# Nanobody variants against a rhodanese domain-containing protein

The starting design is a 116-residue nanobody that sits across helices and strands of its target, a rhodanese domain-containing protein from Eubacteriales. Nothing here is measured: the structures are predictions, and every statement about binding is inferred from them.

Target, possibly one domain of the protein: MGIFDRFKVLTVNDAINESRTDKNAVLIDIRAKDVYKRGYISGSINIPMTQLELIEKRVPDKEKKIYIVGSYDNEPKKAAKKLKKMGYENAIPGGRMEEHEGPLKKMK

Starting nanobody: QLQLVESGGGLVQAGGSMRLSCAASGTISLLIMGWHRQAPGKQRELVAKIIFTSINYDDSVKGRFTISRDNTKNTVYLQMNSLKVEDTAVYYCAAYNLVGTGHVYWGQGTQVTVSS

Modelled complex:
Amino acid sequence: MGIFDRFKVLTVNDAINESRTDKNAVLIDIRAKDVYKRGYISGSINIPMTQLELIEKRVPDKEKKIYIVGSYDNEPKKAAKKLKKMGYENAIPGGRMEEHEGPLKKMK
Amino acid sequence: QLQLVESGGGLVQAGGSMRLSCAASGTISLLIMGWHRQAPGKQRELVAKIIFTSINYDDSVKGRFTISRDNTKNTVYLQMNSLKVEDTAVYYCAAYNLVGTGHVYWGQGTQVTVSS
Repeated sequence: MGIFDRFKVLTVNDAINESRTDKNAVLIDIRAKDVYKRGYISGSINIPMTQLELIEKRVPDKEKKIYIVGSYDNEPKKAAKKLKKMGYENAIPGGRMEEHEGPLKKMK
Repeated sequence: QLQLVESGGGLVQAGGSMRLSCAASGTISLLIMGWHRQAPGKQRELVAKIIFTSINYDDSVKGRFTISRDNTKNTVYLQMNSLKVEDTAVYYCAAYNLVGTGHVYWGQGTQVTVSS
């Protein structure tokens, strides 16, 4: 890991904080639905990496800041690139859920 | 190309305070901004970074240093209090685009020297 890696990385906690303090931001979790149901950040929207096109229905305002969290197998950077191609120019990679150390919600 | 210019460095007695400024040539509102430092013979290290409201500090400066930004002036600050001799270094302003080119923009650096 190079000396600049910590500077360029938004942690999952950074993404959570930024999405909660900015009315024009959303937090997107790109993990599979069953993984999301077992533990997710309150207020996040699940749009699995394999179904990113759903963002057009779930977040129709393409000017929003999109903070993306994922897993070790799902790279938020790759999702950000795909969302930018779909017109979401403010898509921002926000880290991996495995690195989150705070409380999570569960769905039944 | 984004340009970053640091100012405010100099000589200060241990226990004293100093404020660094970093003026950017363009809009910083979507950038991670930060301060790094490099002491003689050491690697450049991250001191503090600010995204929009999220702030991270190196443990060695927590409680003593405060990073802040003014997006209307395209300027980032580092308020340094309770300075120690070990804070002596060249301090560099840095910017990284959150929407992701991989490139880090650097200022020229400003020397901070803390004497006992």

Numbering runs sequentially along each chain, following no antibody scheme. Side chains from the binder's framework and all three CDR loops surround the target's helical F7. CDR2 also lies along the target helix bearing D14, E18 and T21, while CDR3 reaches the target's L10, K84 and I92. Each candidate makes one replacement in the current lead, initially this design, and is compared with it.

## A95M

The binder's A95, in CDR3, only grazes target F7. What does methionine do here?

Predicted binding is weaker, and the complex cannot be modelled reliably. The longer side chain may crowd the base of the loop.

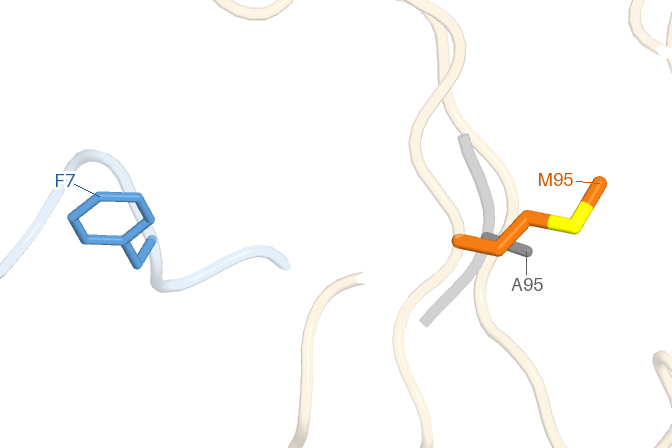
A95M beside target F7, with the old side chain gray, the new one orange and the target blue. These views use one predicted model apiece and draw its polar contacts as dashes; the description keeps to bonds found in a majority of the models.

## I32E

In CDR1, I32 rests against the target's F7 and K8. How does glutamate compare?

It gives far weaker predicted binding, with no dependable placement of the nanobody. Despite the nearby lysine, a charged group is probably a poor substitute for nonpolar contact with the F7 ring.

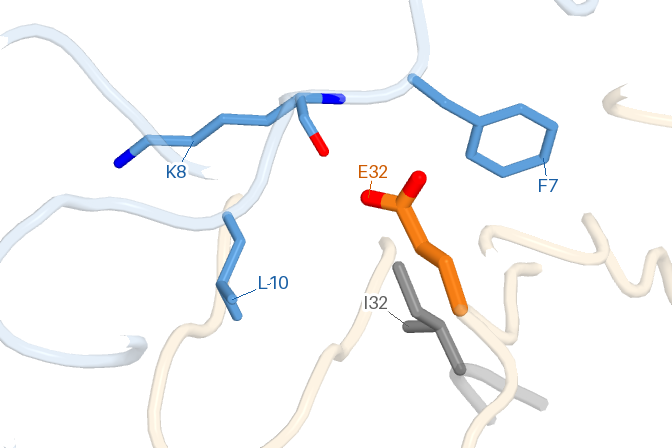
I32E with target F7, K8 and L10.

## K49V

K49 of CDR2 hydrogen-bonds to the target backbone at R6 and V9 and leans on F7. What happens with valine?

Binding is predicted to weaken, and the arrangement becomes uncertain. Valine is short and lacks an amino group, so it presumably gives up those bonds.

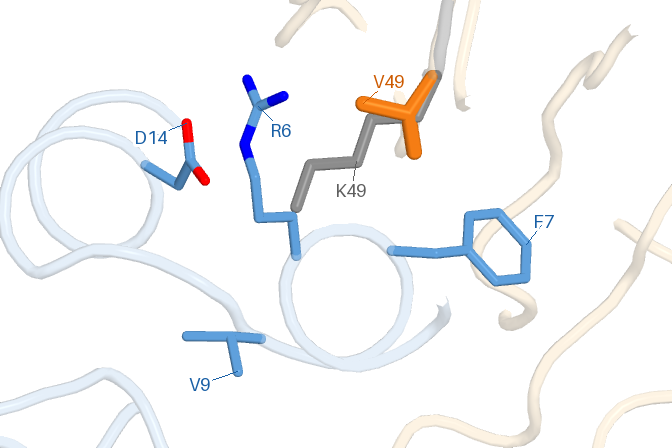
K49V laid onto the earlier design's pose, with target R6, F7, V9 and D14.

## G34K

G34 in CDR1 makes only faint contact with target F7. What if it becomes lysine?

Predicted binding is far weaker, and no trustworthy complex emerges. A long, charged side chain may intrude on the space that F7 occupies.

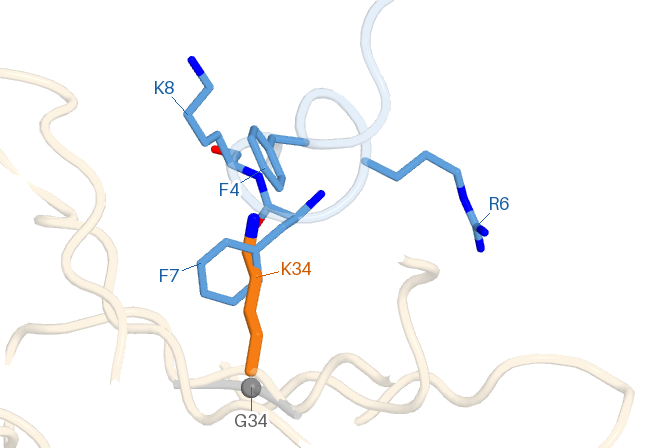
G34K laid onto the earlier design's pose, with target F4, R6, F7 and K8.

## F52R

CDR2's F52 touches the target's E18, K65 and Y67, and its backbone hydrogen-bonds to E18. How does arginine fare?

The candidate has weaker predicted binding and an unresolved pose. Arginine could in principle pair with E18, but it also brings positive charge near K65, and this spot may prefer a nonpolar group.

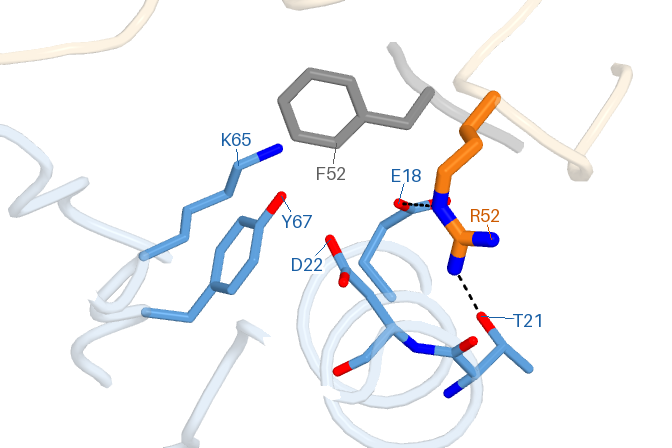
F52R among target E18, T21, D22, K65 and Y67.

## I51T

I51, also in CDR2, lies against target D14. Does threonine make a difference?

Yes, predicted binding falls sharply, leaving no reliable structure to inspect. Threonine is branched like isoleucine but smaller and more polar, which suggests that nonpolar bulk matters here.

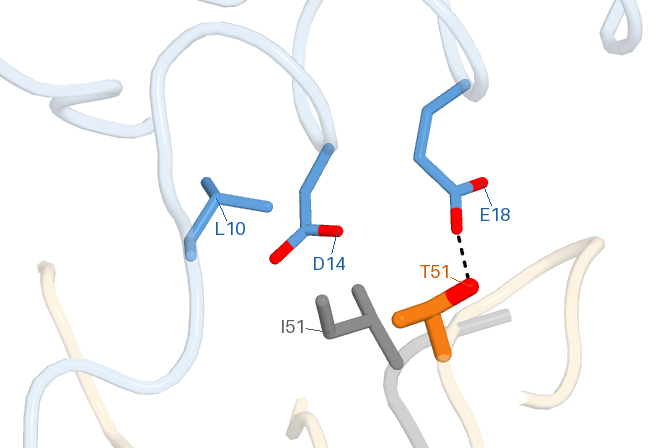
I51T near target L10, D14 and E18.

## Y96L

Y96 in CDR3 presses against the target's F7 and K8. What follows when leucine takes its place?

Predicted binding is essentially unchanged, and the starting design remains the current lead. Leucine touches the same residues, so the tyrosine's ring and hydroxyl appear dispensable.

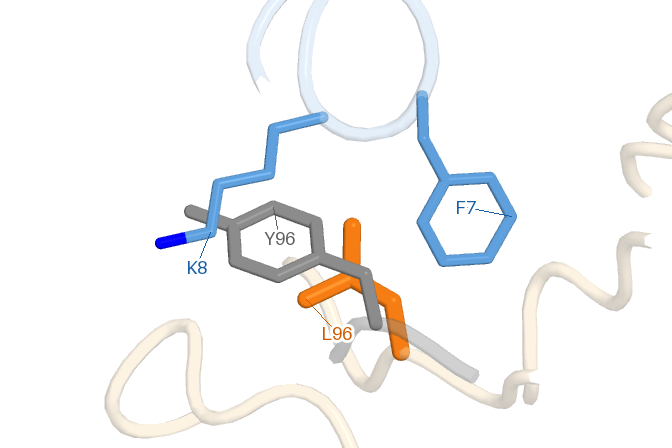
Y96L with target F7 and K8.

## T53N

T53 of CDR2 hydrogen-bonds to the target's E18 and T21, and also holds E18 through its backbone. What does asparagine change?

Predicted binding is stronger, and T53N is carried forward. N53 keeps those bonds, settles against T21 and adds a backbone hydrogen bond to target N17. Nearby, binder S54 gains a bond to N17 and binder N56 to target D14, although binder F52 leaves target Y67. A fuller polar network along the helix probably explains the gain.

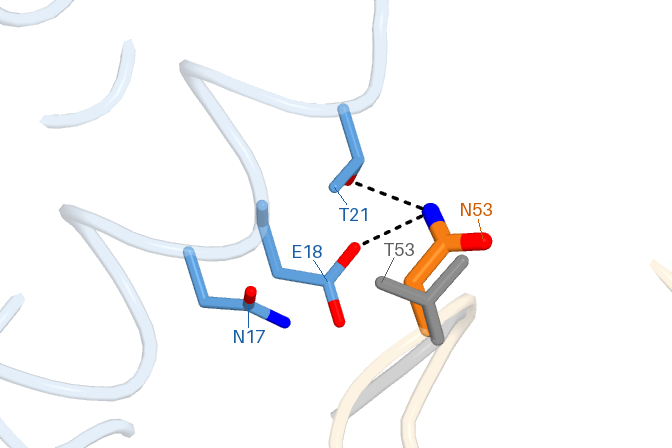
T53N alongside target N17, E18 and T21.

## N56K

In the current lead, CDR2's N56 hydrogen-bonds to target D14. What is the effect of lysine?

The replacement weakens predicted binding. K56 forms a salt bridge with D14, but binder N53 loses its backbone bond to target N17 and its close fit against T21. The new charge pair may not repay that disturbance.

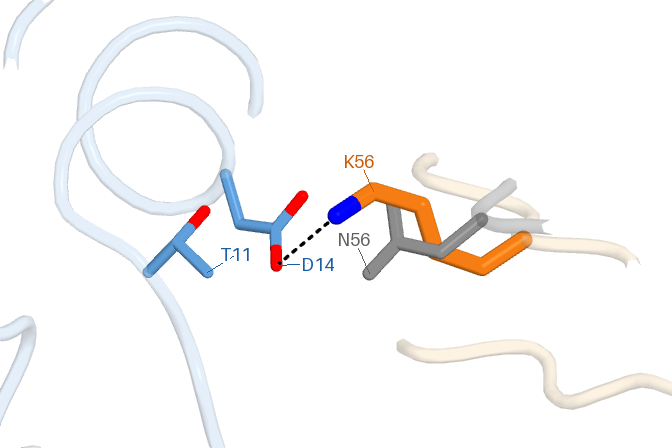
N56K with target T11 and D14.

## K49I

Binder K49 now hydrogen-bonds to the target backbone at R6, F7 and V9, while still lying against F7. How does isoleucine do in that role?

Far weaker binding is predicted, and the nanobody's position is uncertain. As with valine, a nonpolar side chain cannot make those bonds, which are likely lysine's main contribution.

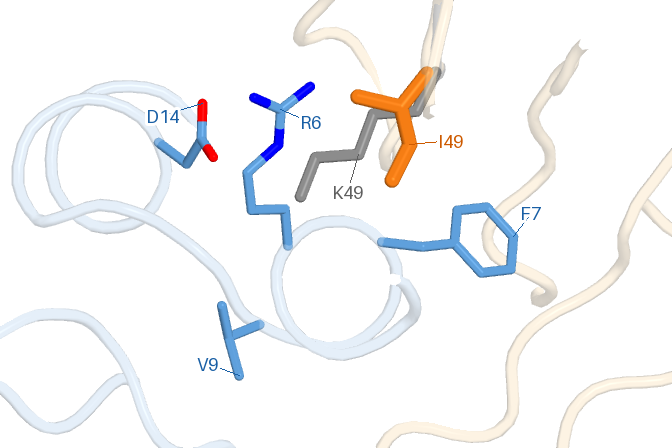
K49I laid onto the earlier design's pose, with target R6, F7, V9 and D14.

## S54R

S54 in CDR2 hydrogen-bonds to the target's N17 and E18, with a backbone bond to E18 as well. What comes of arginine here?

Predicted binding is weaker. R54 lies against target D14 and forms a salt bridge with it, but the serine's bonds disappear and binder I51 loses contact with D14 and E18. Arginine seems too long to preserve the loop's fit along the helix.

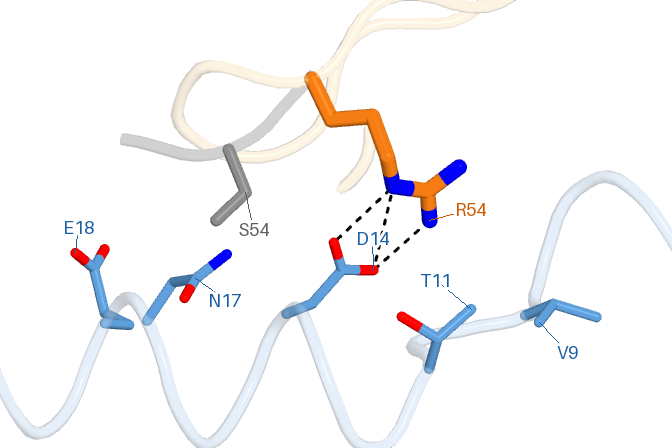
S54R with target V9, T11, D14, N17 and E18.

## N53H

Binder N53 hydrogen-bonds to the target's N17, E18 and T21 and nestles against T21. How does histidine compare?

The two are about level in predicted binding, so asparagine stays. H53 retains the contacts with E18 and T21 without the backbone bond to N17, suggesting that this particular bond is not essential.

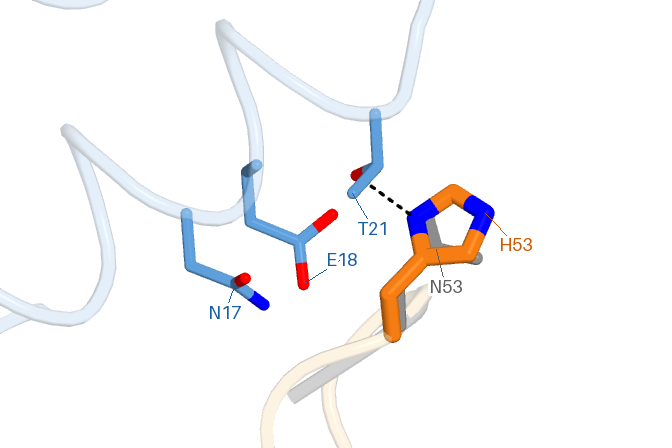
N53H beside target N17, E18 and T21.

## S54T

What if binder S54, with its hydrogen bonds to the target's N17 and E18, becomes threonine?

Predicted binding strengthens, making T53N+S54T the current lead. T54 preserves the serine's bonds and adds close contact with target D14 and E18. Elsewhere, binder N53 loses its side-chain bond to E18, and binder D58 a salt bridge with target R6. The likely benefit is a methyl group that fills space while the hydroxyl keeps its partners.

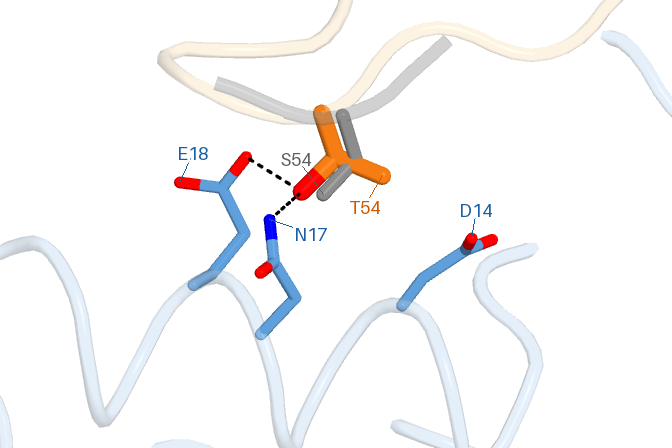
S54T with target D14, N17 and E18.

## F52G

Binder F52 now rests on target E18 and bonds to it through the backbone. What happens with glycine, which has no side chain?

Binding is expected to be weaker. G52 scarcely reaches E18, and the binder also loses the bonds from N53 to target N17 and from N56 to target D14. A side chain here may help hold CDR2 in shape, whereas glycine allows more movement.

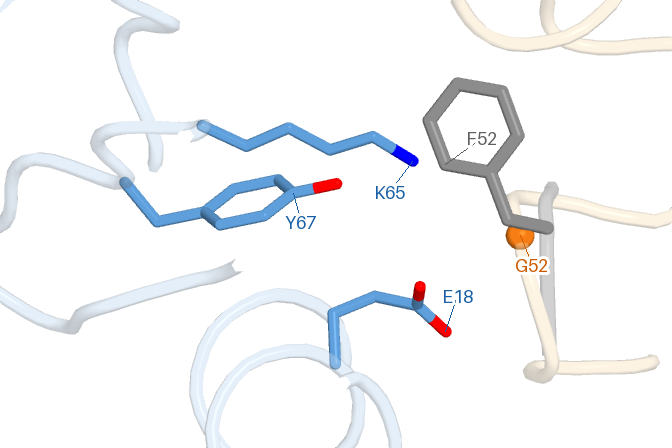
F52G near target E18, K65 and Y67.

## I51H

In the current lead, I51 fits against the target's L10, D14 and E18. What does histidine do in this space?

It makes predicted binding far weaker. H51 keeps L10 but trades D14 and E18 for target I92, and the backbone bonds from binder F52 and N53 to target E18 and N17, respectively, are lost. The flat, polar ring probably unsettles CDR2 on the helix.

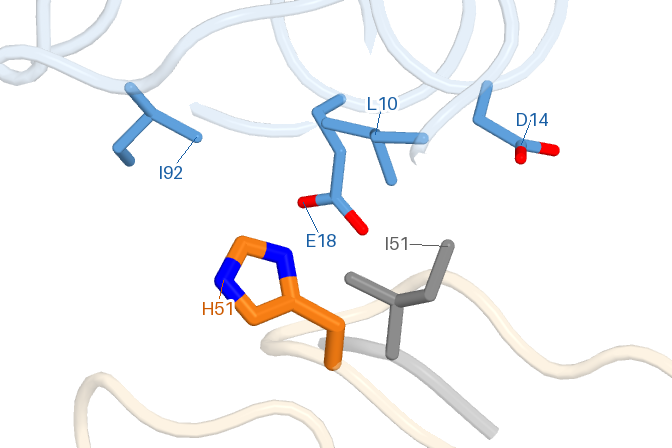
I51H among target L10, D14, E18 and I92.

## G34D

Binder G34 still just brushes target F7. How does aspartate fare there?

Predicted binding drops steeply. D34 finds no lasting partner on the target, and the binder's I32 and H36 both lose contact with F7. Since either charge fares badly here, the site probably needs to stay open or uncharged, though these candidates cannot separate size from charge.

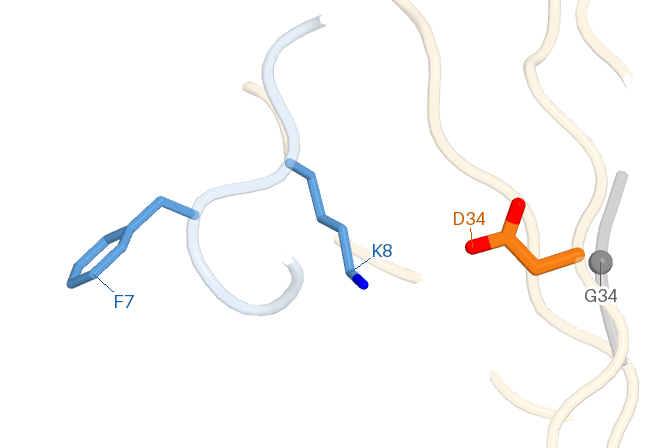
G34D with target F7 and K8.

## I51N

What about asparagine in place of binder I51, which contacts the target's L10, D14 and E18?

The result is much weaker predicted binding, without a credible model of the complex. Threonine, histidine and asparagine differ in shape but are all more polar than isoleucine, pointing to a need for a hydrophobic side chain.

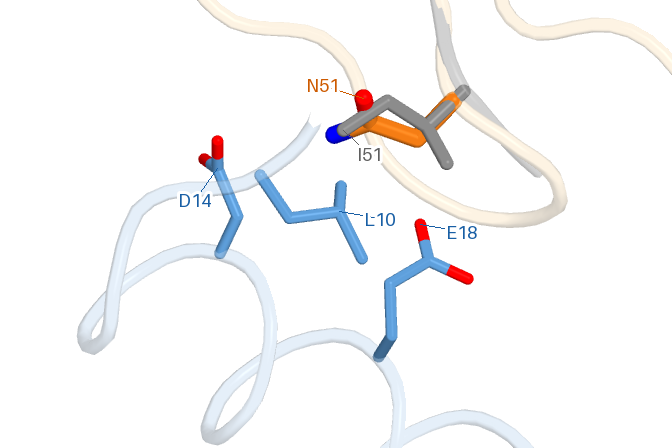
I51N beside target L10, D14 and E18.

## F52L

Binder F52 lies against target E18 and makes a backbone hydrogen bond to it. What does leucine bring?

Stronger binding is predicted, and F52L joins the current lead. L52 keeps the backbone bond and rests against target K65, while binder N53 loses its backbone bond to target N17. Taken with arginine and glycine, this suggests that a medium-sized nonpolar group fits best, although the contacts alone do not explain the gain.

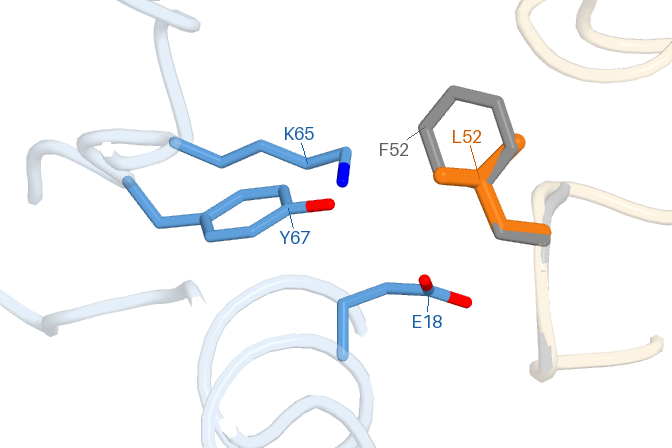
F52L with target E18, K65 and Y67.

## G102Y

G102 in CDR3 makes only glancing contact with target K8. What happens when it becomes tyrosine?

Predicted binding is far weaker, so glycine stays. Y102 reaches the target's K77 and P93, but binder K49 loses its bond to the backbone of target F7, and binder N53 loses its hold on target T21. Accommodating the ring may shift the nanobody away from more useful contacts.

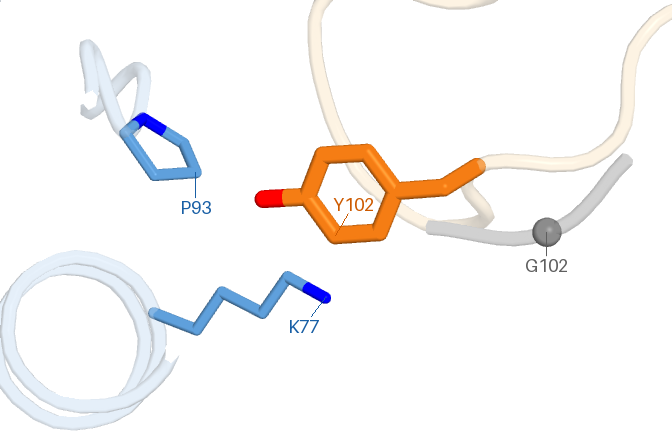
G102Y with target K77 and P93, the old binder laid onto the new pose.

## F52L+T53N+S54T

The best design overall carries these three neighbouring CDR2 replacements. Its predicted binding is far stronger than the starting design's, and its interface is modelled with confidence.

Final nanobody: QLQLVESGGGLVQAGGSMRLSCAASGTISLLIMGWHRQAPGKQRELVAKIILNTINYDDSVKGRFTISRDNTKNTVYLQMNSLKVEDTAVYYCAAYNLVGTGHVYWGQGTQVTVSS

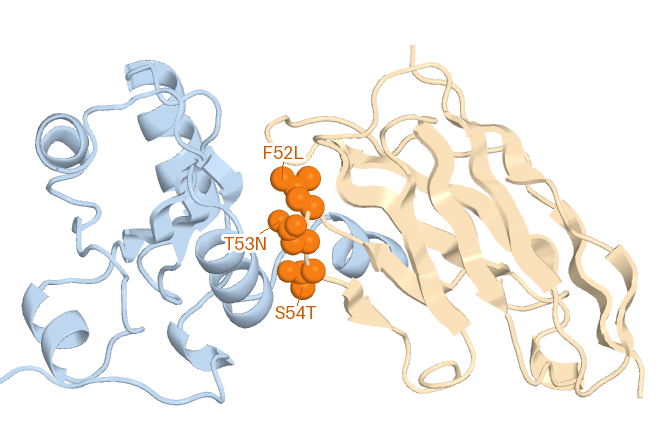
The whole final complex, with the target pale blue, the binder pale orange and the F52L+T53N+S54T side chains as orange spheres.

What does this target want from a binder?

Around target F7, the predictions favor a largely nonpolar enclosure, formed by the binder's I32, H36, L46, A94, Y96 and V104, with leucine equally acceptable at 96. They also favor lysine at binder position 49, bonding to the target backbone. At the edges, binder W106 meets target F4, and binder L98 and V99 meet target I92, though no candidate tests these positions.

Along the target helix from D14 to T21, the predictions favor a CDR2 with hydrophobic isoleucine at 51, leucine at 52, hydrogen-bonding asparagine or histidine at 53, compact threonine at 54 and asparagine at 56.

They disfavor charge at binder positions 32 and 34, polar residues at 51, arginine or glycine at 52, short nonpolar residues at 49, and bulk at 95 or 102. Long basic side chains at 54 or 56 also weaken predicted binding, even though they form salt bridges with target D14.